# Substitutions in a minibinder against a CdiI domain

A tryptophan lies on a strand of the target, a CdiI C-terminal domain-containing protein from Actinomycetes, amid hydrophobic and charged side chains. A 74-residue minibinder is modelled against this surface. All structures and binding outcomes here come from prediction, not experiment.

Target sequence: MFRIAFSDHHDRADDFDGLVGKIVAGGLDETFEAPIGKWTQSDYESSWRGELLSLLRGEDVAVLLTVTIDPREANWLRGYTLYRFGDEVRIQERMFLMDELDHGFDLRNPSNFASRYESVNENGRRISEWVVSLADIRRFLESEC

Starting binder: SNRRLFILLKFSLQFLERRFKKPGESIEGFVEALIKDVMKSKLSEEEKAKISKFLYENRDDAEKVISFLEELVK

Backbone model:
């Protein structure tokens, strides 16, 4: 099963403008708080849909941003990178560091933030990941109409 | 106000909690990114030095970093 969506009841934290969302992906079942400002709710949802559709069209990687902040305020973005291997999709939560991007942040093309797939990090430790099928992604997109 | 820093620290805590759930995850690179964000903030130089020193000295200890960030966002 795969799903990413904002809550239908928008509970906002008292201390920042943001929306609560949830991702479900294999064994992953987590909430996230997406800051609103750089992106609106519609911007997040449109970006997610575009990235997921690109996987169905044959792209090797997609990035679903859950934190977008003005780069003058933070040196990073956050989201989930989806690596496609045939009908298998491996999902890793990643922080995207501005210093590691040659061309800066282009939020219209978030898949460009992804590095090559790695199962272990630079310290030799396994990177946390979850696995879904491409069919799970297709079913999700069809259910969102 | 330190609203921007508060938001960044809250999201950093959420990230550390998610990453800490899985054995074998390294937080050092993330903590180093937090230090850069602290140094870019509007905190006083004294606050920057205190926070960055703690983060650097404990950058491999997720529990200590999480506990410290929790105190900062209270």
């Amino acid at each position: 099963m795969f799903r990413i969506a904002f809550s239908d009841h928008h509970d906002r934290a008292d201390d920042f403008d943001g929306l609560v969302g949830k991702i479900v992906a294999g064994g992953l079942d987590e909430t996230f708080e997406a800051p609103i400002g750089k992106w609106t709710q519609s911007d997040y949802e449109s970006s997610w849909r575009g990235e997921l559709l690109s996987l169905l069209r044959g792209e090797d990687v997609a990035v679903l941003l859950t934190v977008t902040i003005d780069p003058r305020e933070a040196n990073w973005l956050r989201g989930y990178t989806l690596y496609r291997f045939g009908d298998e999709v491996r999902i890793q939560e990643r922080m995207f560091l501005m210093d590691e991007l040659d061309h800066g942040f282009d939020l219209r093309n978030p898949s460009n933030f992804a590095s090559r797939y790695e199962s272990v990090n630079e310290n030799g430790r396994r990177i946390s990941e979850w696995v879904v099928s491409l069919a799970d992604i297709r079913r999700f997109l069809e259910s969102e109409c | 106000s330190n609203r921007r820093l508060f938001i960044l620290l809250k999201f950093s805590l959420q990230f550390l909690e998610r990453r800490f759930k899985k054995p074998g995850e390294s937080i050092e690179g993330f903590v180093e990114a937090l230090i850069k964000d602290v140094m870019k903030s509007k905190l006083s130089e004294e606050e920057k030095a205190k926070i960055s020193k703690f983060l650097y000295e404990n950058r491999d200890d997720a529990e200590k970093v999480i506990s410290f960030l929790e105190e900062l966002v209270k």

That tryptophan is the target's W76. The binder approaches it with two helices and their connecting loop. Each mutant is made from, and compared with, the best design so far, called the current lead.

## F30→Y and E32→K

Problem. In the binder's second helix, F30 rests on the target's M95, while E32 has no lasting partner. Would the F30→Y, E32→K mutant be predicted to bind less well than the starting design?

Solution. No, much better binding is predicted, and it becomes the current lead. Y30 covers both M95 and L97 of the target, while K32 makes no lasting contact. The binder's loop also engages target N121 and N123. Broader hydrophobic coverage plausibly helps, although neither substitution is tested alone.

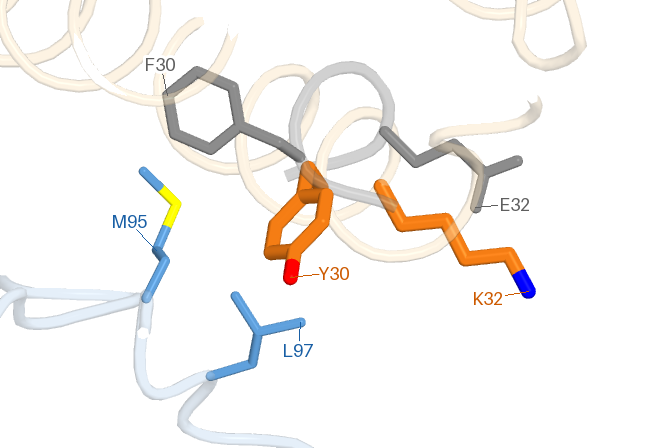
F30→Y and E32→K with target M95 and L97; old side chains are gray, new ones orange and target residues blue. In every panel, a dashed line is a polar contact in that particular model; the text goes by what most predictions agree on, which may be fewer bonds.

## K22→Q and E25→T

Problem. In the binder's loop, K22 lies against the like-charged target R125, while E25 hydrogen-bonds to target N121 and touches N123. Should K22→Q with E25→T be avoided?

Solution. Yes, predicted binding drops sharply. The mutant cannot be placed reliably on the target. Threonine may be too short to replace glutamate's contacts, outweighing any relief of charge repulsion.

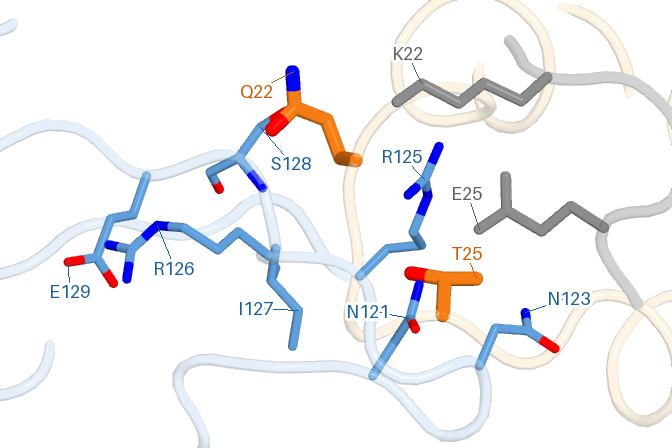
K22→Q and E25→T, overlaid on the lead's pose, near target N121, N123 and R125.

## L8→F and K36→E

Problem. The binder's L8, in the first helix, sits against target W76. Its K36, in the second, touches target N75 and forms a salt bridge with D99. How would you characterise the impact of L8→F and K36→E on the bound state?

Solution. It is predicted to be greatly destabilised, and no dependable arrangement emerges. Glutamate would turn attraction to D99 into repulsion, and phenylalanine might crowd W76. Either could be responsible.

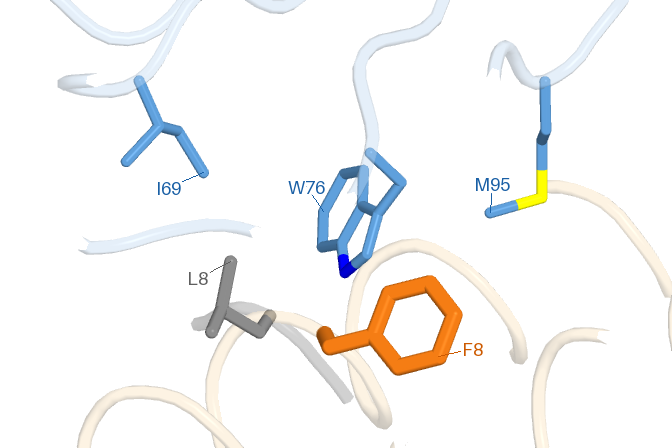
L8→F with target I69, W76 and M95.

## R4→K and A33→G

Problem. Early in the binder's first helix, R4 lies against target E73 and forms a salt bridge with it. Binder A33, in the second helix, grazes target N75, W76 and L97. Do R4→K and A33→G reduce predicted affinity?

Solution. Yes, predicted affinity falls steeply. K4 keeps the salt bridge, so the contacts explain little, though binder E25 stops touching target N123. Glycine tends to weaken helices and may loosen this one.

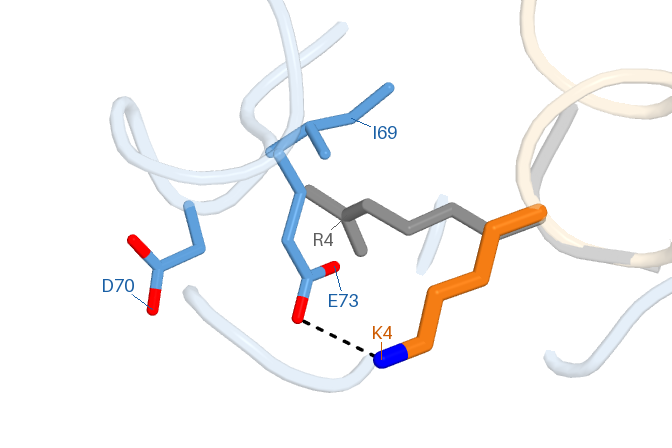
R4→K with target I69, D70 and E73.

## R4→Y and K40→Y

Problem. Binder R4 pairs with target E73, and binder K40, in the second helix, hydrogen-bonds to target N75. Would weaker binding be predicted with R4→Y and K40→Y?

Solution. Yes, far weaker binding is predicted, and the model settles on no trustworthy complex. Two bulky rings may fit this polar edge poorly, but their effects cannot be separated.

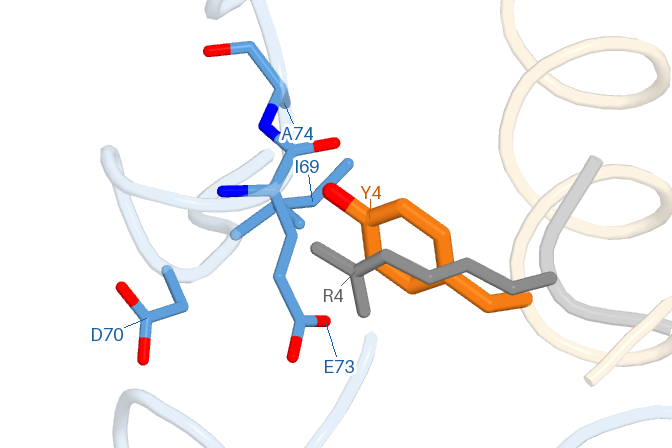
R4→Y with target I69, D70, E73 and A74.

## R4→F and Y30→D

Problem. Binder R4 meets target E73, while binder Y30 covers target M95 and L97. Should R4→F with Y30→D be avoided?

Solution. Yes, computed binding drops heavily, leaving the binder's placement uncertain. Aspartate is a likely culprit, since it puts a small charged group against a hydrophobic patch, though phenylalanine may contribute.

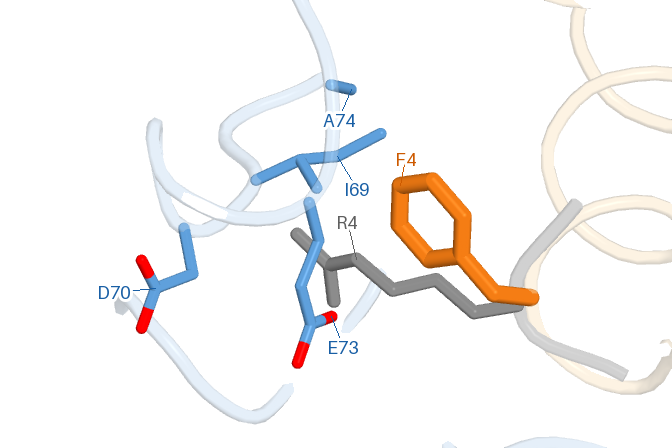
R4→F with target I69, D70, E73 and A74.

## R4→L and S26→N

Problem. Binder R4 has its salt bridge to target E73, and the backbone of binder S26, in the loop, hydrogen-bonds to target N123. What do R4→L and S26→N do to the bound state?

Solution. The modelled bound state is destabilised. L4 touches E73 without pairing charges. N26 bonds to target E122 instead of N123, and binder E25 also leaves N123. The loop's altered grip may account for the decline, but it is not tested separately.

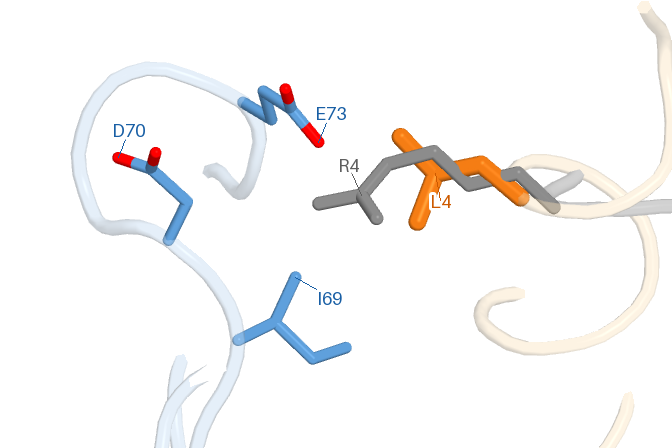
R4→L with target I69, D70 and E73.

## G29→K

Problem. Near the start of the binder's second helix, G29 only brushes target L97. Does G29→K reduce modelled affinity?

Solution. No, predicted affinity increases, and this mutant becomes the current lead. K29 lies along target L97 and E122 and forms salt bridges with E100 and E122. Lysine appears well matched here, with a hydrocarbon stem for the leucine and a positive tip for the acids. As the only substitution, it earns the credit.

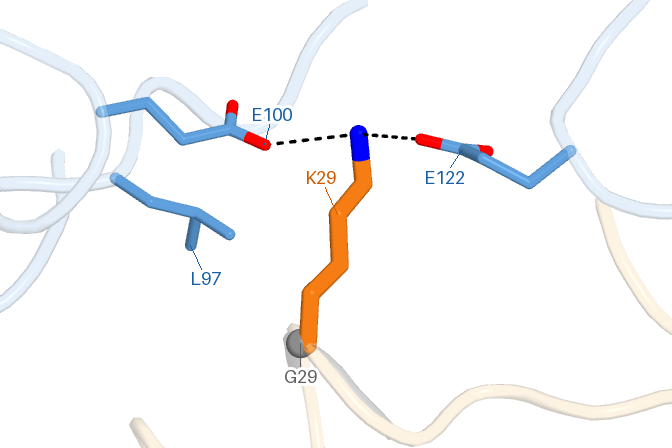
G29→K with target L97, E100 and E122.

## R4→H

Problem. In the current lead, binder R4 still pairs with target E73. Would the R4→H mutant be expected to bind less well?

Solution. No, comparable binding is expected, and the lead is unchanged. H4 has no persistent partner, and binder R3 loses its hydrogen bond to the backbone of target D15. The E73 salt bridge thus seems dispensable. The earlier losses involving position 4 may stem from the accompanying substitutions.

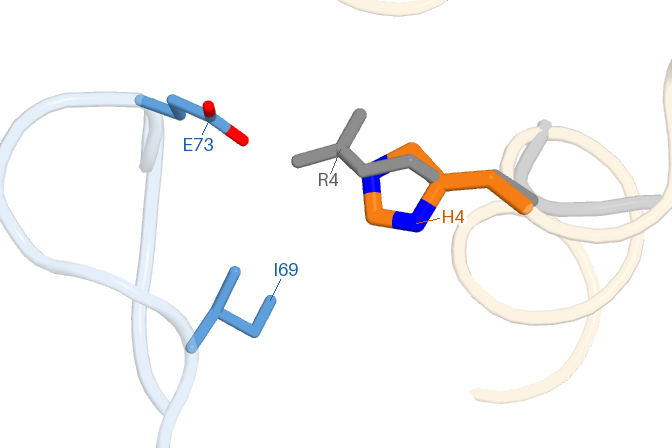
R4→H with target I69 and E73.

## S12→Q and R19→Y

Problem. In the binder's first helix, S12 skims target W76 and M95. Binder R19 forms salt bridges with target E30 and E93 and rests on W130. Should S12→Q with R19→Y be avoided?

Solution. Not necessarily: the pair is predicted to be neutral, so the lead stands. Q12 presses against W76 and M95, Y19 hydrogen-bonds to E93 and touches target S128, and binder R18 picks up a salt bridge to E93. These gains may offset the lost arginine contacts.

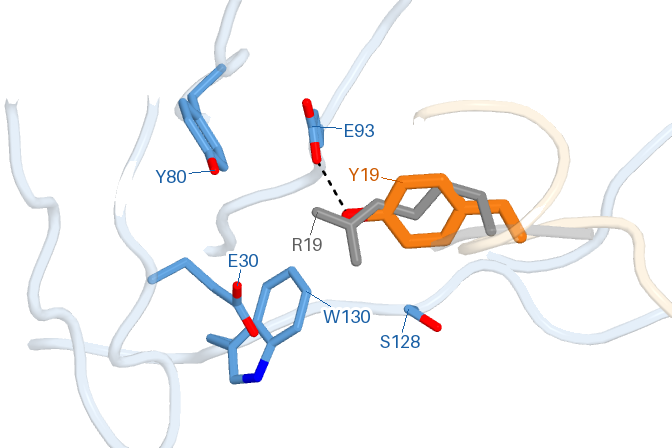
R19→Y with target E30, Y80, E93, S128 and W130.

## A33→L and D37→E

Problem. In the binder's second helix, A33 lightly meets target N75, W76 and L97, while D37 hydrogen-bonds to N75 and W76. How do A33→L and D37→E affect the bound state?

Solution. It is strongly destabilised in the prediction. L33 reaches L97, but E37 bonds only to N75. Binder K36 and K40 lose their contacts with N75, and binder E25 slips off target N123. The larger side chains may push the helix away from a close fit.

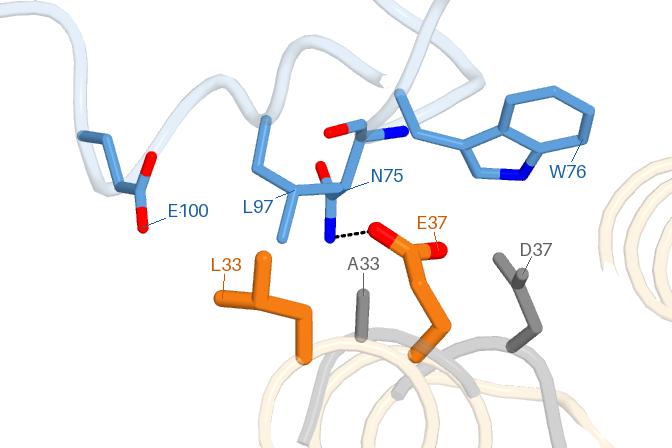
A33→L and D37→E with target N75, W76, L97 and E100.

## F15→L and F20→R

Problem. F15, in the binder's first helix, lies across target R78, E93, R94 and M95. F20, in the binder's loop, scarcely reaches target N121. Do F15→L and F20→R reduce computed affinity?

Solution. Yes, expected affinity plunges, and no convincing binding position is found. Leucine probably cannot cover the strand surface as a flat ring does. Arginine at position 20 could also disturb the binder's own fold.

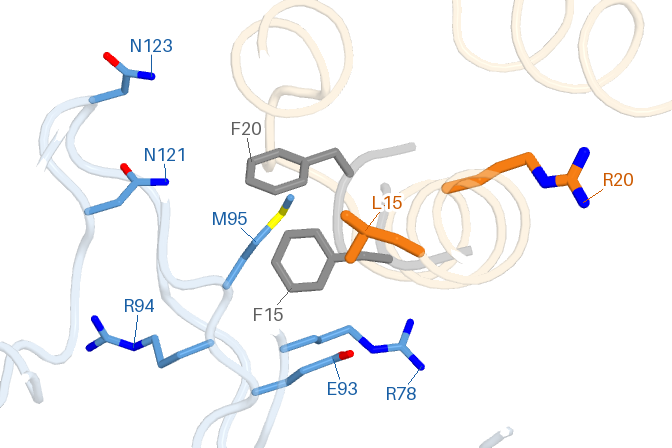
F15→L and F20→R with target R78, E93, R94, M95, N121 and N123.

## F11→L and S12→A

Problem. F11, in the binder's first helix, contacts target F16, E33, P35, V67 and W76, and its backbone hydrogen-bonds to R78. Binder S12 just reaches W76 and M95. Would weaker binding be expected with F11→L and S12→A?

Solution. No, better binding is predicted, and this mutant becomes the current lead. L11 gives up E33 and W76 but retains the other contacts, while A12 nestles against W76 and M95. A smaller residue beside a nonpolar, helix-favoring alanine may let the helix seat more snugly. The gain belongs to the pair.

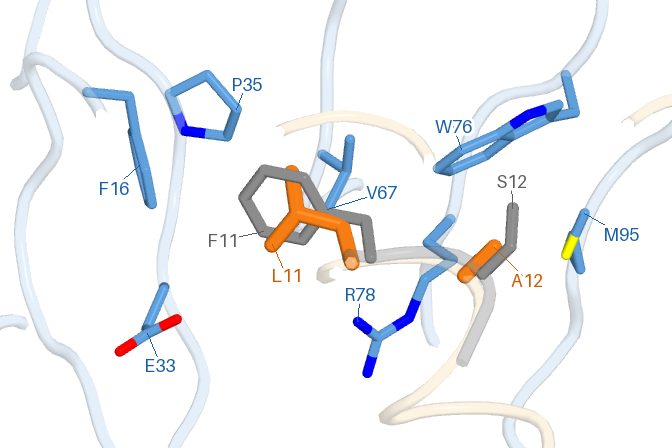
F11→L and S12→A with target F16, E33, P35, V67, W76, R78 and M95.

## K40→Q

Problem. Binder K40 hydrogen-bonds to target N75. Should K40→Q be avoided?

Solution. Not necessarily, as it is computed to be neutral, and the lead remains. Q40 preserves the bond, suggesting that this position needs no positive charge. Binder R3 loses some contact with target D14 and D15, at no evident cost.

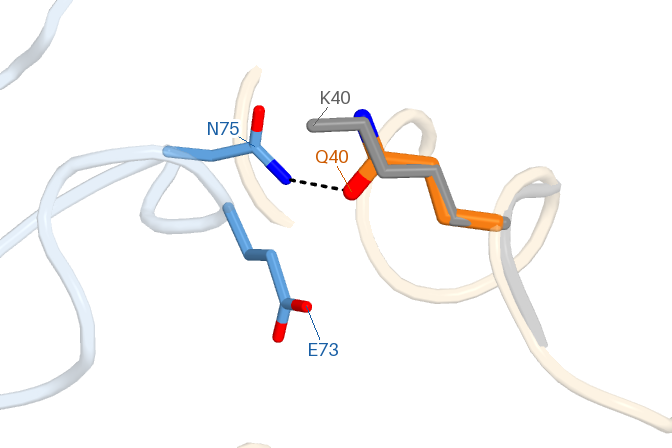
K40→Q with target E73 and N75.

## I7→M and S26→D

Problem. Binder I7, in the first helix, leans on target F16, while the backbone of binder S26 bonds to target N123. How would you characterise the impact of I7→M and S26→D?

Solution. The predicted bound state is essentially unaltered, and the lead is kept. M7 extends to target P35, but binder L8 leaves target I69. D26 retains the backbone bond, which may explain why it is tolerated whereas the mutant carrying N26 fares worse.

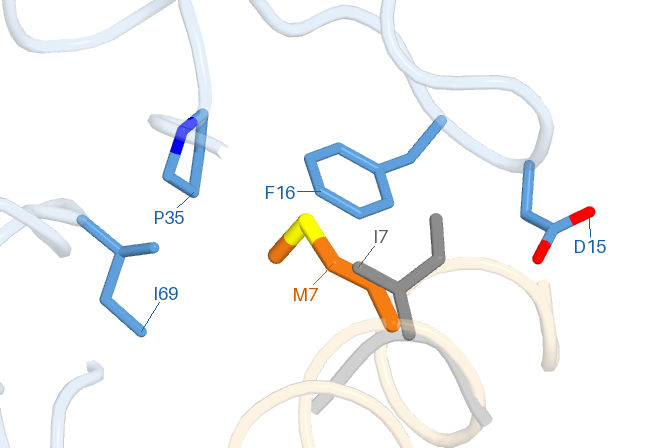
I7→M with target D15, F16, P35 and I69.

## K10→Y and E28→S

Problem. K10, in the binder's first helix, grazes target D15, and E28, in the second, has no regular partner. Do K10→Y and E28→S reduce modelled affinity?

Solution. No, predicted affinity holds steady, and neither substitution is carried forward. Y10 touches target F16 and hydrogen-bonds to target E33, while S28 stays uninvolved. Binder R3 and R18 lose some contacts, possibly cancelling the gains.

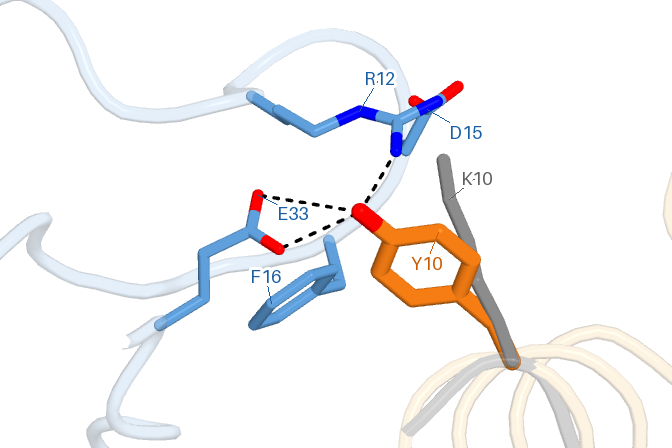
K10→Y with target R12, D15, F16 and E33.

## I7→M

Problem. Binder I7 sits against target F16. Would I7→M alone be predicted to weaken binding?

Solution. No, similar binding is expected, so the lead stays. M7 again reaches both F16 and P35 of the target, while binder R3 sheds contacts with target D14 and D15. Either hydrophobic side chain seems adequate.

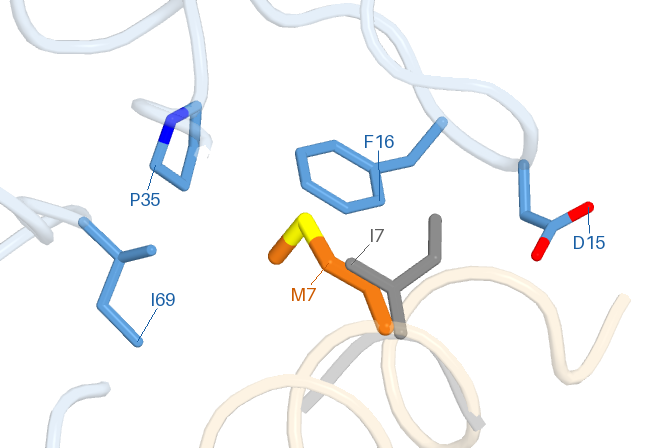
I7→M with target D15, F16, P35 and I69.

## The resulting design

The best design carries F11→L, S12→A, G29→K, F30→Y and E32→K. It is predicted to bind far better than the starting binder, with a confidently modelled interface.

Final binder: SNRRLFILLKLALQFLERRFKKPGESIEKYVKALIKDVMKSKLSEEEKAKISKFLYENRDDAEKVISFLEELVK

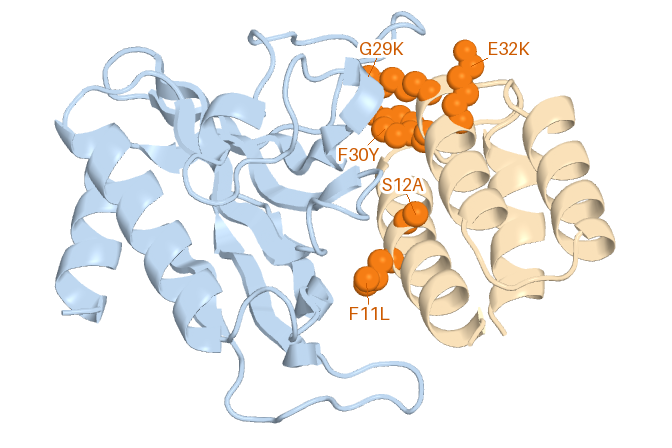
The final complex, with the target pale blue, the binder pale orange and side chains that differ from the start as orange spheres.

## What this target wants

The predictions favor a closely fitted hydrophobic centre. Binder positions 7, 8 and 11 suit aliphatic side chains against target F16, P35, V67, I69 and W76, with alanine at 12 beside W76 and M95. The predictions also favor rings at 15, over target R78 and M95, and at 30, over M95 and L97.

Around that centre, the models prefer positive charges facing the target's acids: binder K29 near E100 and E122, the one gain traced to a single substitution, and K36 near D99. They favor keeping binder D37 bonded to target N75 and W76, and the loop held to target N121 and N123 through E25 and the backbone at 26. Binder positions 4, 10, 19 and 40 accept some variation.

The predictions discourage acids at binder positions 30 and 36, glycine or added bulk at 33, a larger residue at 8 or 37, and a smaller one at 15 or 25. Each of these warnings comes from a double mutant, so the individual blame remains an inference.